Interviewer: The target is a hepatic lectin-like protein from Branchiostoma: MTIIFAECTPFQGKCYSVSETPGSYDQAKQECNDRGGILAVIKDQMTQDFLLQLLSVDNKDAWIGLADEQDTGQWQWSDGTTLDSNAYTSWANDEPNGNGNCIHLWPPVGFHWDDMGCSSTTYHICQFTF

The starting nanobody, numbered sequentially like the target, is: QVQLQESGGGLVQAGGSLRLSCAASRSVSPNSIENWYRQPPGMQRELVATILELDRPLYADSVKGRFTISRDRARNTVYLQMNSLKPEDTGVYYCNAMELPLGIRILAEYWGQGTQVTVSS

Predicted complex (target, then binder):
């Protein structure tokens, strides 16, 4: 059996993969962690546009590593940093609208950020630093 | 390993154009991405343009509509055509490539030495 790393795409010193199967936010987070990565972190426009290109191949709806899992009113990235008031964002129009505590890139609105219930199922993006 | 060599920088008046070239010593792998960064004086290096598989480009908002990234696969060369240059485009421009070599769990990243672009008002 050969282990192949060709299943991720390098960008800005990291490598990204889109999942083959959908799952809940917790399942997605665990899958990335089990592979030695985290759910994708998006801190600039170039990263957002790159991930859009990855998802557009199969038009996949996907979890990213932004959530308020403990319902504190504060969004936190999977790398432990907080989404503060001057940070880059890519919210869809009228988002976040309070529908959920987990964030996905949503194809109907051009893969902009939308809040969704964390038990919903969709694909996900992992990022890796080797 | 891959060596990257930039050329084409220089001094130009605002509104002018320059074409940067980045020649690679070999082609990078199919899952690789090739990039142009710039470092303005006294600032951090920033990503300017990316060329993906199938020659799909991405641009920083600050350069959209003015810069064009392209690739000549036969010559292992990536270009950055910079039109309508502004003083704020001044900086050292670096080309960069990343690949995941077969059978190795290491992300290889390559940088050129940089080429100076100076845009006078």
């Amino acid at each position: 059996m050969t282990i192949i790393f060709a299943e991720c795409t390098p960008f800005q010193g990291k490598c990204y993969s889109v999942s083959e199967t959908p799952g809940s936010y917790d399942q997605a987070k665990q899958e990335c962690n089990d592979r030695g990565g985290i759910l994708a972190v998006i801190k600039d426009q170039m990263t957002q546009d790159f991930l859009l290109q990855l998802l557009s191949v199969d038009n996949k709806d996907a979890w990213i590593g932004l959530a308020d899992e403990q319902d504190t009113g504060q969004w936190q990235w999977s790398d432990g940093t907080t989404l503060d008031s001057n940070a880059y964002t890519s919210w869809a129009n009228d988002e976040p609208n309070g529908n959920g505590n987990c964030i996905h890139l949503w194809p109907p609105v051009g893969f902009h950020w939308d809040d969704m219930g964390c038990s919903s199922t969709t694909y996900h993006i992992c990022q890796f630093t080797f | 390993q891959v060596q990257l060599q930039e050329s084409g920088g220089g001094l130009v008046q605002a509104g002018g154009s320059l074409r940067l070239s980045c020649a690679a010593s070999r082609s990078v792998s199919p899952n690789s991405i090739e990039n142009w960064y710039r470092q303005p004086p006294g600032m951090q290096r920033e990503l300017v343009a990316t060329i993906l598989e199938l020659d799909r480009p991405l641009y920083a908002d600050s350069v959209k509509g003015r810069f064009t990234i392209s690739r000549d696969r036969a010559r292992n060369t990536v270009y950055l055509q910079m039109n309508s240059l502004k003083p704020e485009d001044t900086g050292v421009y670096y080309c960069n490539a990343m690949e995941l070599p077969l059978g190795i769990r290491i992300l290889a990243e390559y940088w050129g030495q940089g080429t100076q672009v100076t845009v006078s008002s």

Designer: Every structure and binding outcome here comes from computational prediction, not from measurement.

Interviewer: Is the nanobody's G103A mutant going to bind the target worse?

Designer: Yes, far worse in the prediction. G103, in CDR3, has no steady target contact, yet with alanine there the nanobody cannot be placed reliably on the target. The loop may need a backbone shape that glycine adopts more easily. The starting design remains the current lead.

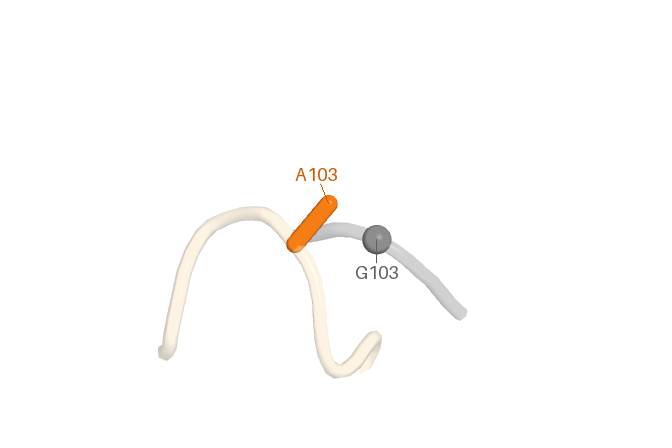
G103A is shown with no target residue near enough to draw; close-ups have the old side chain in gray, the new in orange and target residues in blue. Each close-up shows one of several predicted models, with close polar atoms joined by dashes; only those that persist from model to model count as bonds in the text.

Interviewer: Does R56V, in CDR2, bind less well than the current lead?

Designer: No, it is predicted to bind better. Arginine hydrogen-bonds to target Q53, whereas valine only grazes it, and binder L58 also stops packing against Q53. Those lost contacts don't explain the gain, but this mutant becomes the current lead.

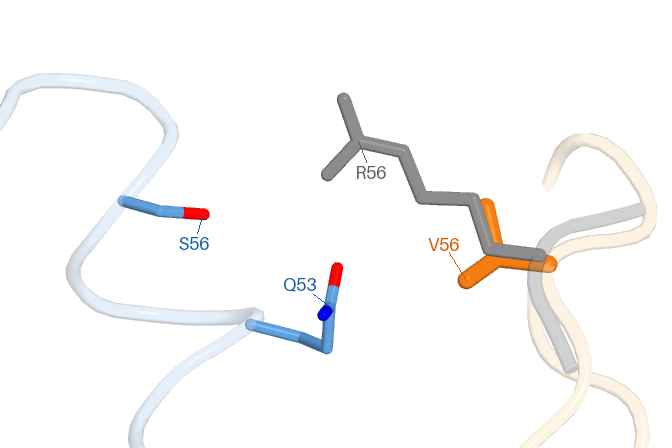
R56V is shown beside target Q53 and S56.

Interviewer: Could P101G cost the binder some of its grip?

Designer: Yes, the modelled grip loosens greatly. P101, in CDR3, makes no consistent contact with the target, but the glycine mutant has no dependable binding position. Proline restricts the backbone, so replacing it may leave the loop too flexible.

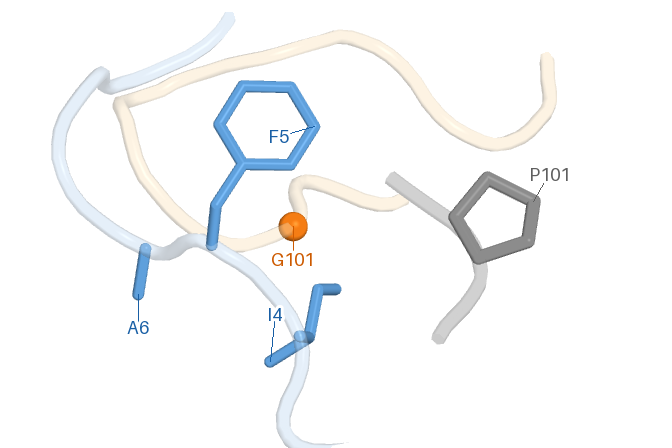
P101G is overlaid on the earlier pose, near target I4, F5 and A6.

Interviewer: Is P101N a gain or a loss for binding?

Designer: A large predicted loss, again with no trustworthy placement. Since a polar side chain fares as badly as none, the likely common cause is removing the proline ring, which may shape CDR3 without gripping the target itself.

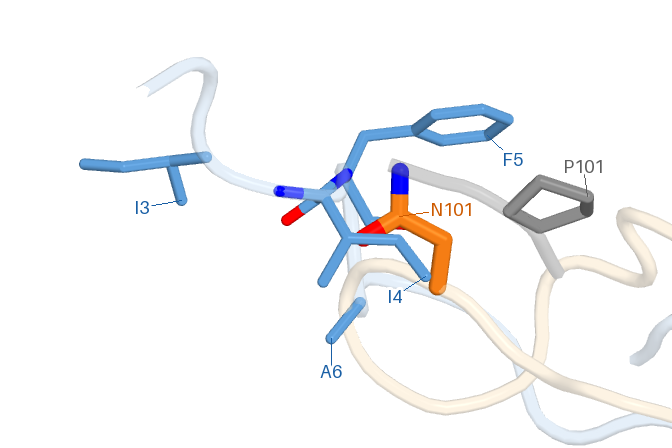
P101N is overlaid on the earlier pose, near target I3, I4, F5 and A6.

Interviewer: Where does G103L stand relative to the current lead?

Designer: Behind it in predicted binding. In the current lead, G103 brushes target I4. Leucine brushes target F5 instead, and binder R105 loses its packing against target F130. Small alanine and larger leucine both hurt, which suggests that glycine's backbone freedom is what matters.

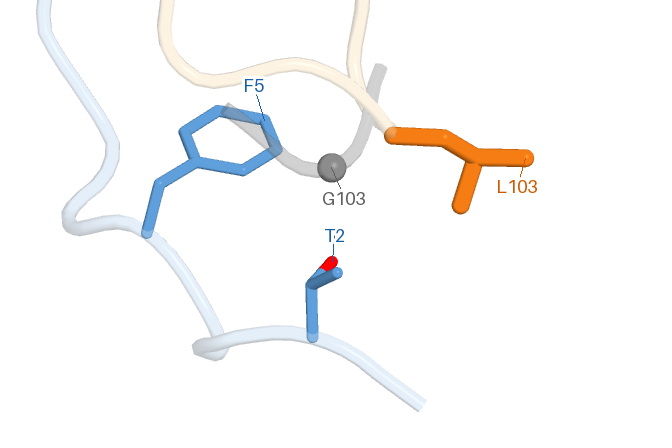
G103L is shown with target T2 and F5.

Interviewer: Is it true that I106F binds more poorly than the current lead?

Designer: No, computed binding is comparable. At this CDR3 position, both isoleucine and phenylalanine only skim target F130, so the aromatic ring finds no substantial new packing. I106 stays.

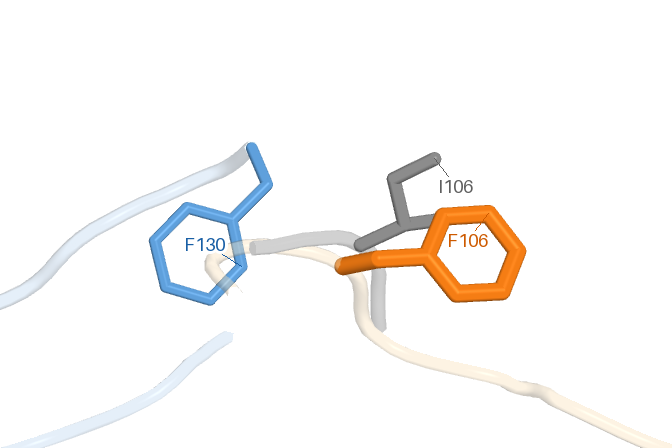
I106F is shown beside target F130.

Interviewer: Is L52D going to bind the target worse?

Designer: Yes, it is expected to bind far worse. L52, in CDR2, rests against F50 and Q53 on a target helix, and with aspartate no convincing complex emerges. A short, charged side chain is probably a poor replacement for leucine against that aromatic ring.

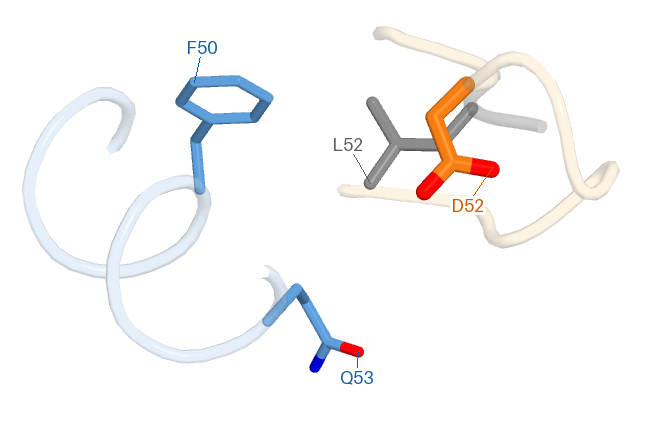
L52D is overlaid on the earlier pose, with target F50 and Q53.

Interviewer: Does T50M bind less well than the current lead?

Designer: Yes, much less well, as modelled. The binder's T50, in CDR2, packs against F11 on a target strand. The methionine mutant has no reliable placement, perhaps because its longer side chain needs more room than this spot offers.

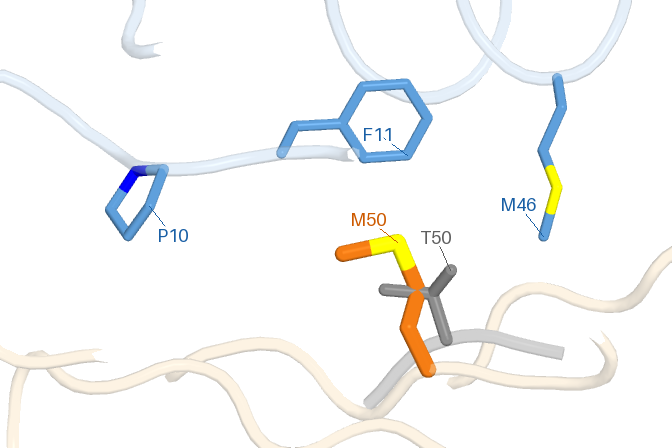
T50M is shown with target P10, F11 and M46.

Interviewer: Could I106D cost the binder some grip?

Designer: No, the predicted grip stays about as before. Isoleucine's light touch on target F130 disappears, as does binder L100's packing against that residue. With both an aromatic ring and a charge tolerated, position 106 seems to contribute little. The current lead is unchanged.

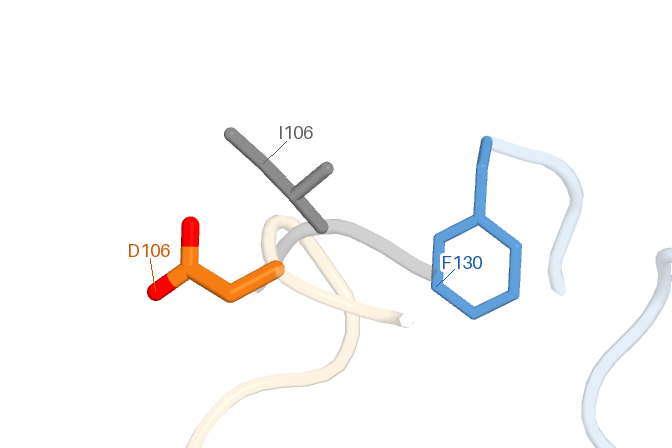
I106D is shown beside target F130.

Interviewer: Do you read L58H as a gain or a loss?

Designer: As a large loss in computed binding. L58, in CDR2, lies against D49 and F50 of the target helix, and histidine leaves the nanobody's position uncertain. Its polar, rigid ring probably covers F50 less well than leucine's nonpolar branch.

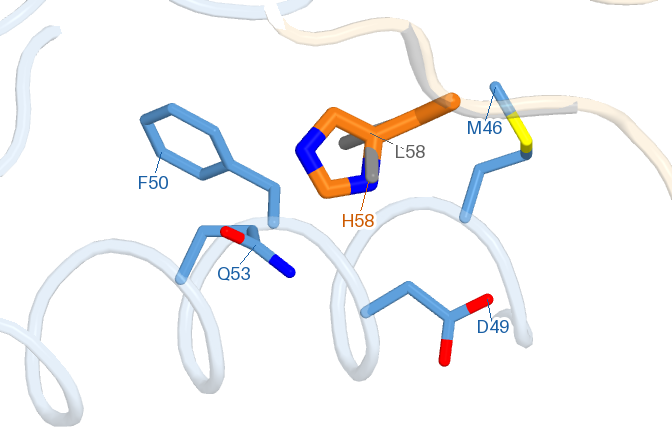
L58H is overlaid on the earlier pose, among target M46, D49, F50 and Q53.

Interviewer: Where does M98H stand against the current lead?

Designer: Far behind in the prediction. M98, in CDR3, packs against target P10 and F11, while the histidine mutant yields no credible bound arrangement. Those two nonpolar rings seem to suit a pliable hydrophobic partner better than a polar one.

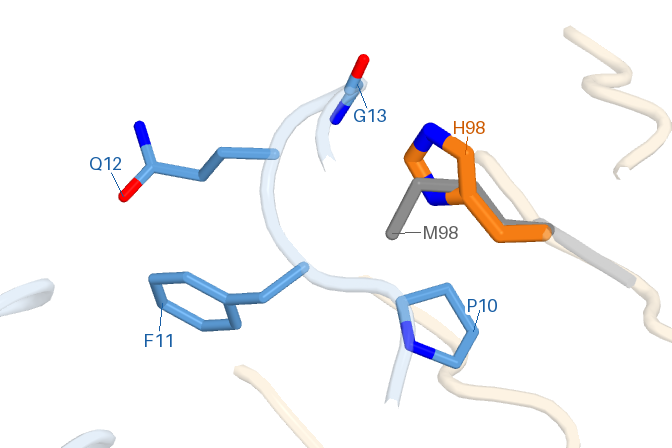
M98H is overlaid on the earlier pose, with target P10, F11, Q12 and G13.

Interviewer: Would it be fair to say that L107F binds more poorly?

Designer: Yes, its predicted binding is weaker. L107, in CDR3, contacts target P10, G13 and K14. Phenylalanine keeps G13 and K14 but trades P10 for F130, while binder L100 loses its own packing against F130. The larger ring may disturb how the loop sits, so leucine stays.

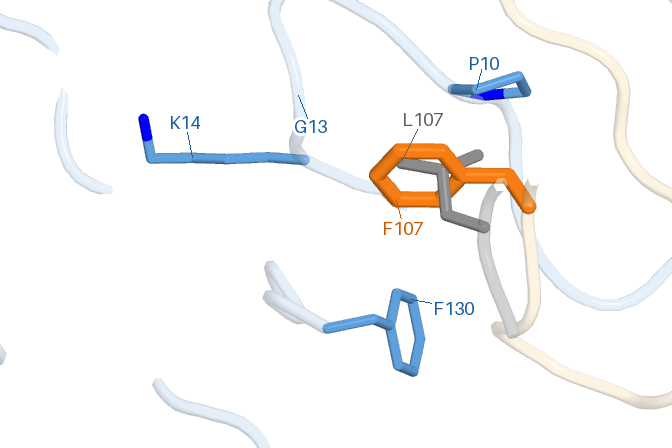
L107F is shown with target P10, G13, K14 and F130.

Interviewer: Is I33T, in CDR1, going to bind worse?

Designer: No, better, according to the prediction. In the current lead, I33 packs against target T9. Threonine instead hydrogen-bonds to the backbone of target P10. Binder N31 also gains a hydrogen bond to the backbone of target C8, and packing against target G13 passes from binder L107 to M98. A small hydroxyl-bearing side chain seems well matched to the backbone available along this strand. The current lead now carries R56V and I33T.

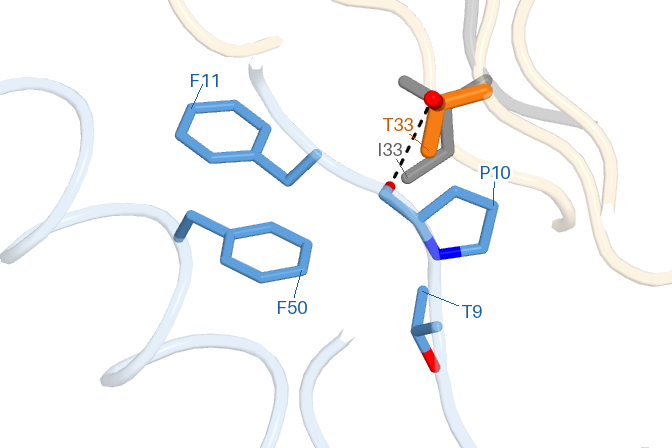
I33T is shown with target T9, P10, F11 and F50.

Interviewer: Does M98L bind less well than that lead?

Designer: No, it is modelled as binding better, and the substitution joins the current lead. Leucine covers the same target residues as methionine now does: P10, F11, Q12 and G13. The one new feature is that binder D61 comes near target D49, an unfavorable pairing of like charges, so the contacts don't account for the gain. Leucine may help by staying nonpolar, unlike histidine, while having less flexibility to lose than methionine.

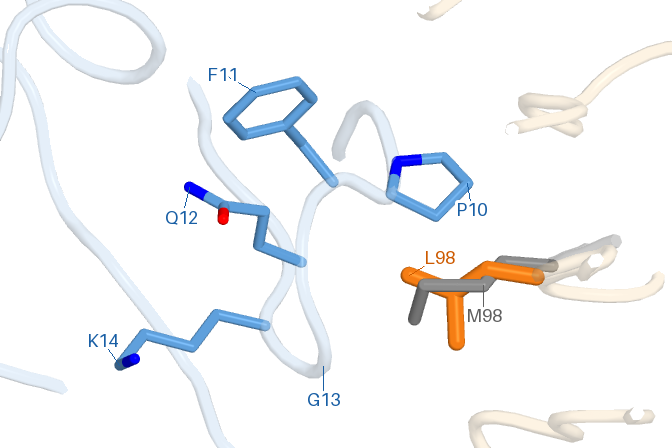
M98L is shown with target P10, F11, Q12, G13 and K14.

Interviewer: Could S32F loosen the binder's grip?

Designer: Yes, the predicted grip loosens sharply. S32, in CDR1, lightly touches target P10, whereas phenylalanine finds no steady contact. Binder D61 also moves away from the like charge of target D49, which would not explain a loss. The bulky ring may unsettle its hydrogen-bonding neighbors N31 and T33, though the contacts don't show that.

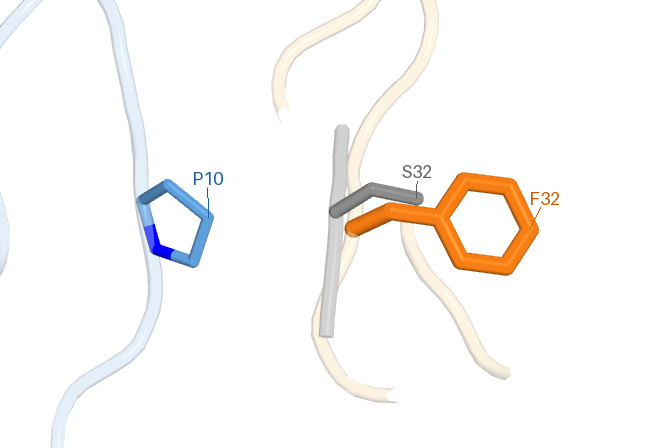
S32F is shown beside target P10.

Interviewer: Is E99L a gain or a loss, in your view?

Designer: Seemingly neither, as the prediction makes it a wash. Glutamate and leucine each just graze target P10 from CDR3, so neither charge nor hydrophobicity appears to count for much here. E99 is retained.

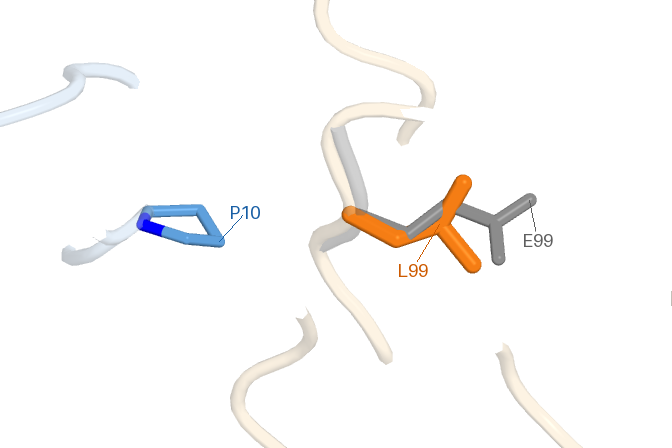
E99L is shown beside target P10.

Interviewer: How does L100G compare with the current lead?

Designer: It falls far behind in modelled binding. L100 packs against target F130, and with glycine the complex is no longer well defined. That contact also vanishes in I106D at no clear cost, so added flexibility in CDR3 may matter as well as the missing side chain.

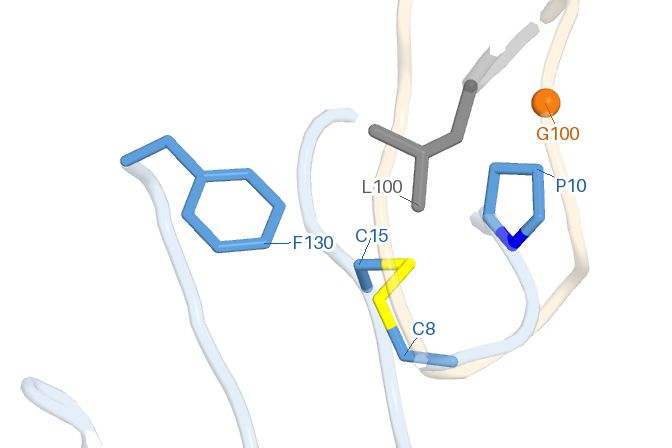
L100G is overlaid on the earlier pose, with target C8, P10, C15 and F130.

Interviewer: Is it true that L52H binds more poorly than the current lead?

Designer: Yes, far more poorly in the prediction. Leucine packs against target F50 and Q53, while histidine keeps F50 and hydrogen-bonds to Q53. Binder E53 gains a hydrogen bond to target T9, and the backbone of binder P57 gains one to target Q53. However, binder Y59 and D61 lose their backbone hydrogen bonds to target Q45, and D61 loses its packing there too. The new bonds apparently don't make up for that. Together with L52D, this suggests that position 52 prefers a nonpolar side chain.

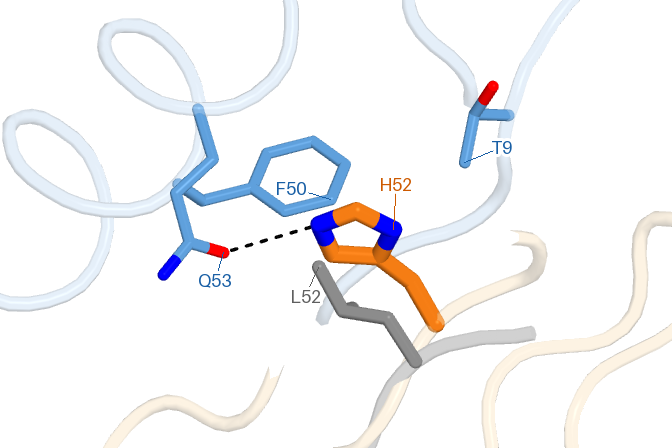
L52H is shown with target T9, F50 and Q53.

Interviewer: Which design comes out best overall?

Designer: The one with R56V, I33T and M98L, which is predicted to bind far better than the start and has a confidently modelled interface. Its sequence is: QVQLQESGGGLVQAGGSLRLSCAASRSVSPNSTENWYRQPPGMQRELVATILELDVPLYADSVKGRFTISRDRARNTVYLQMNSLKPEDTGVYYCNALELPLGIRILAEYWGQGTQVTVSS

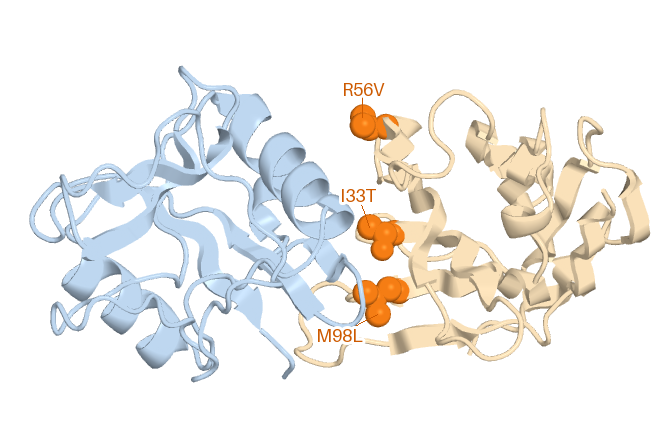
The final complex is shown with the target in pale blue, the binder in pale orange and the side chains changed by I33T, R56V and M98L as orange spheres.

Interviewer: What does this target want from a binder?

Designer: The predictions favor nonpolar side chains of moderate size across three areas. On the target helix, binder L52 and L58 cover F50, and valine is preferred to arginine at binder position 56, beside target Q53. Along target P10 to G13, leucine is the best residue tried at binder position 98, while compact T50 and framework L47 meet target F11. Around target F130, binder L100, R105 and L107 supply the packing.

Polar contacts complete the modelled interface. Binder T33 and N31 hydrogen-bond to the target backbone at P10 and C8, and binder Y59 and D61 hold target Q45. Binder K64 and R105 form salt bridges with target D49 and E7, respectively, although no substitution tests them.

The predictions argue against aspartate or histidine at binder position 52, histidine at 58 or 98, extra bulk at 32, 50 or 107, and glycine at 100. They also favor keeping P101 and G103, which make little contact but probably shape CDR3. Positions 99 and 106 tolerate the substitutions tried, with no predicted gain.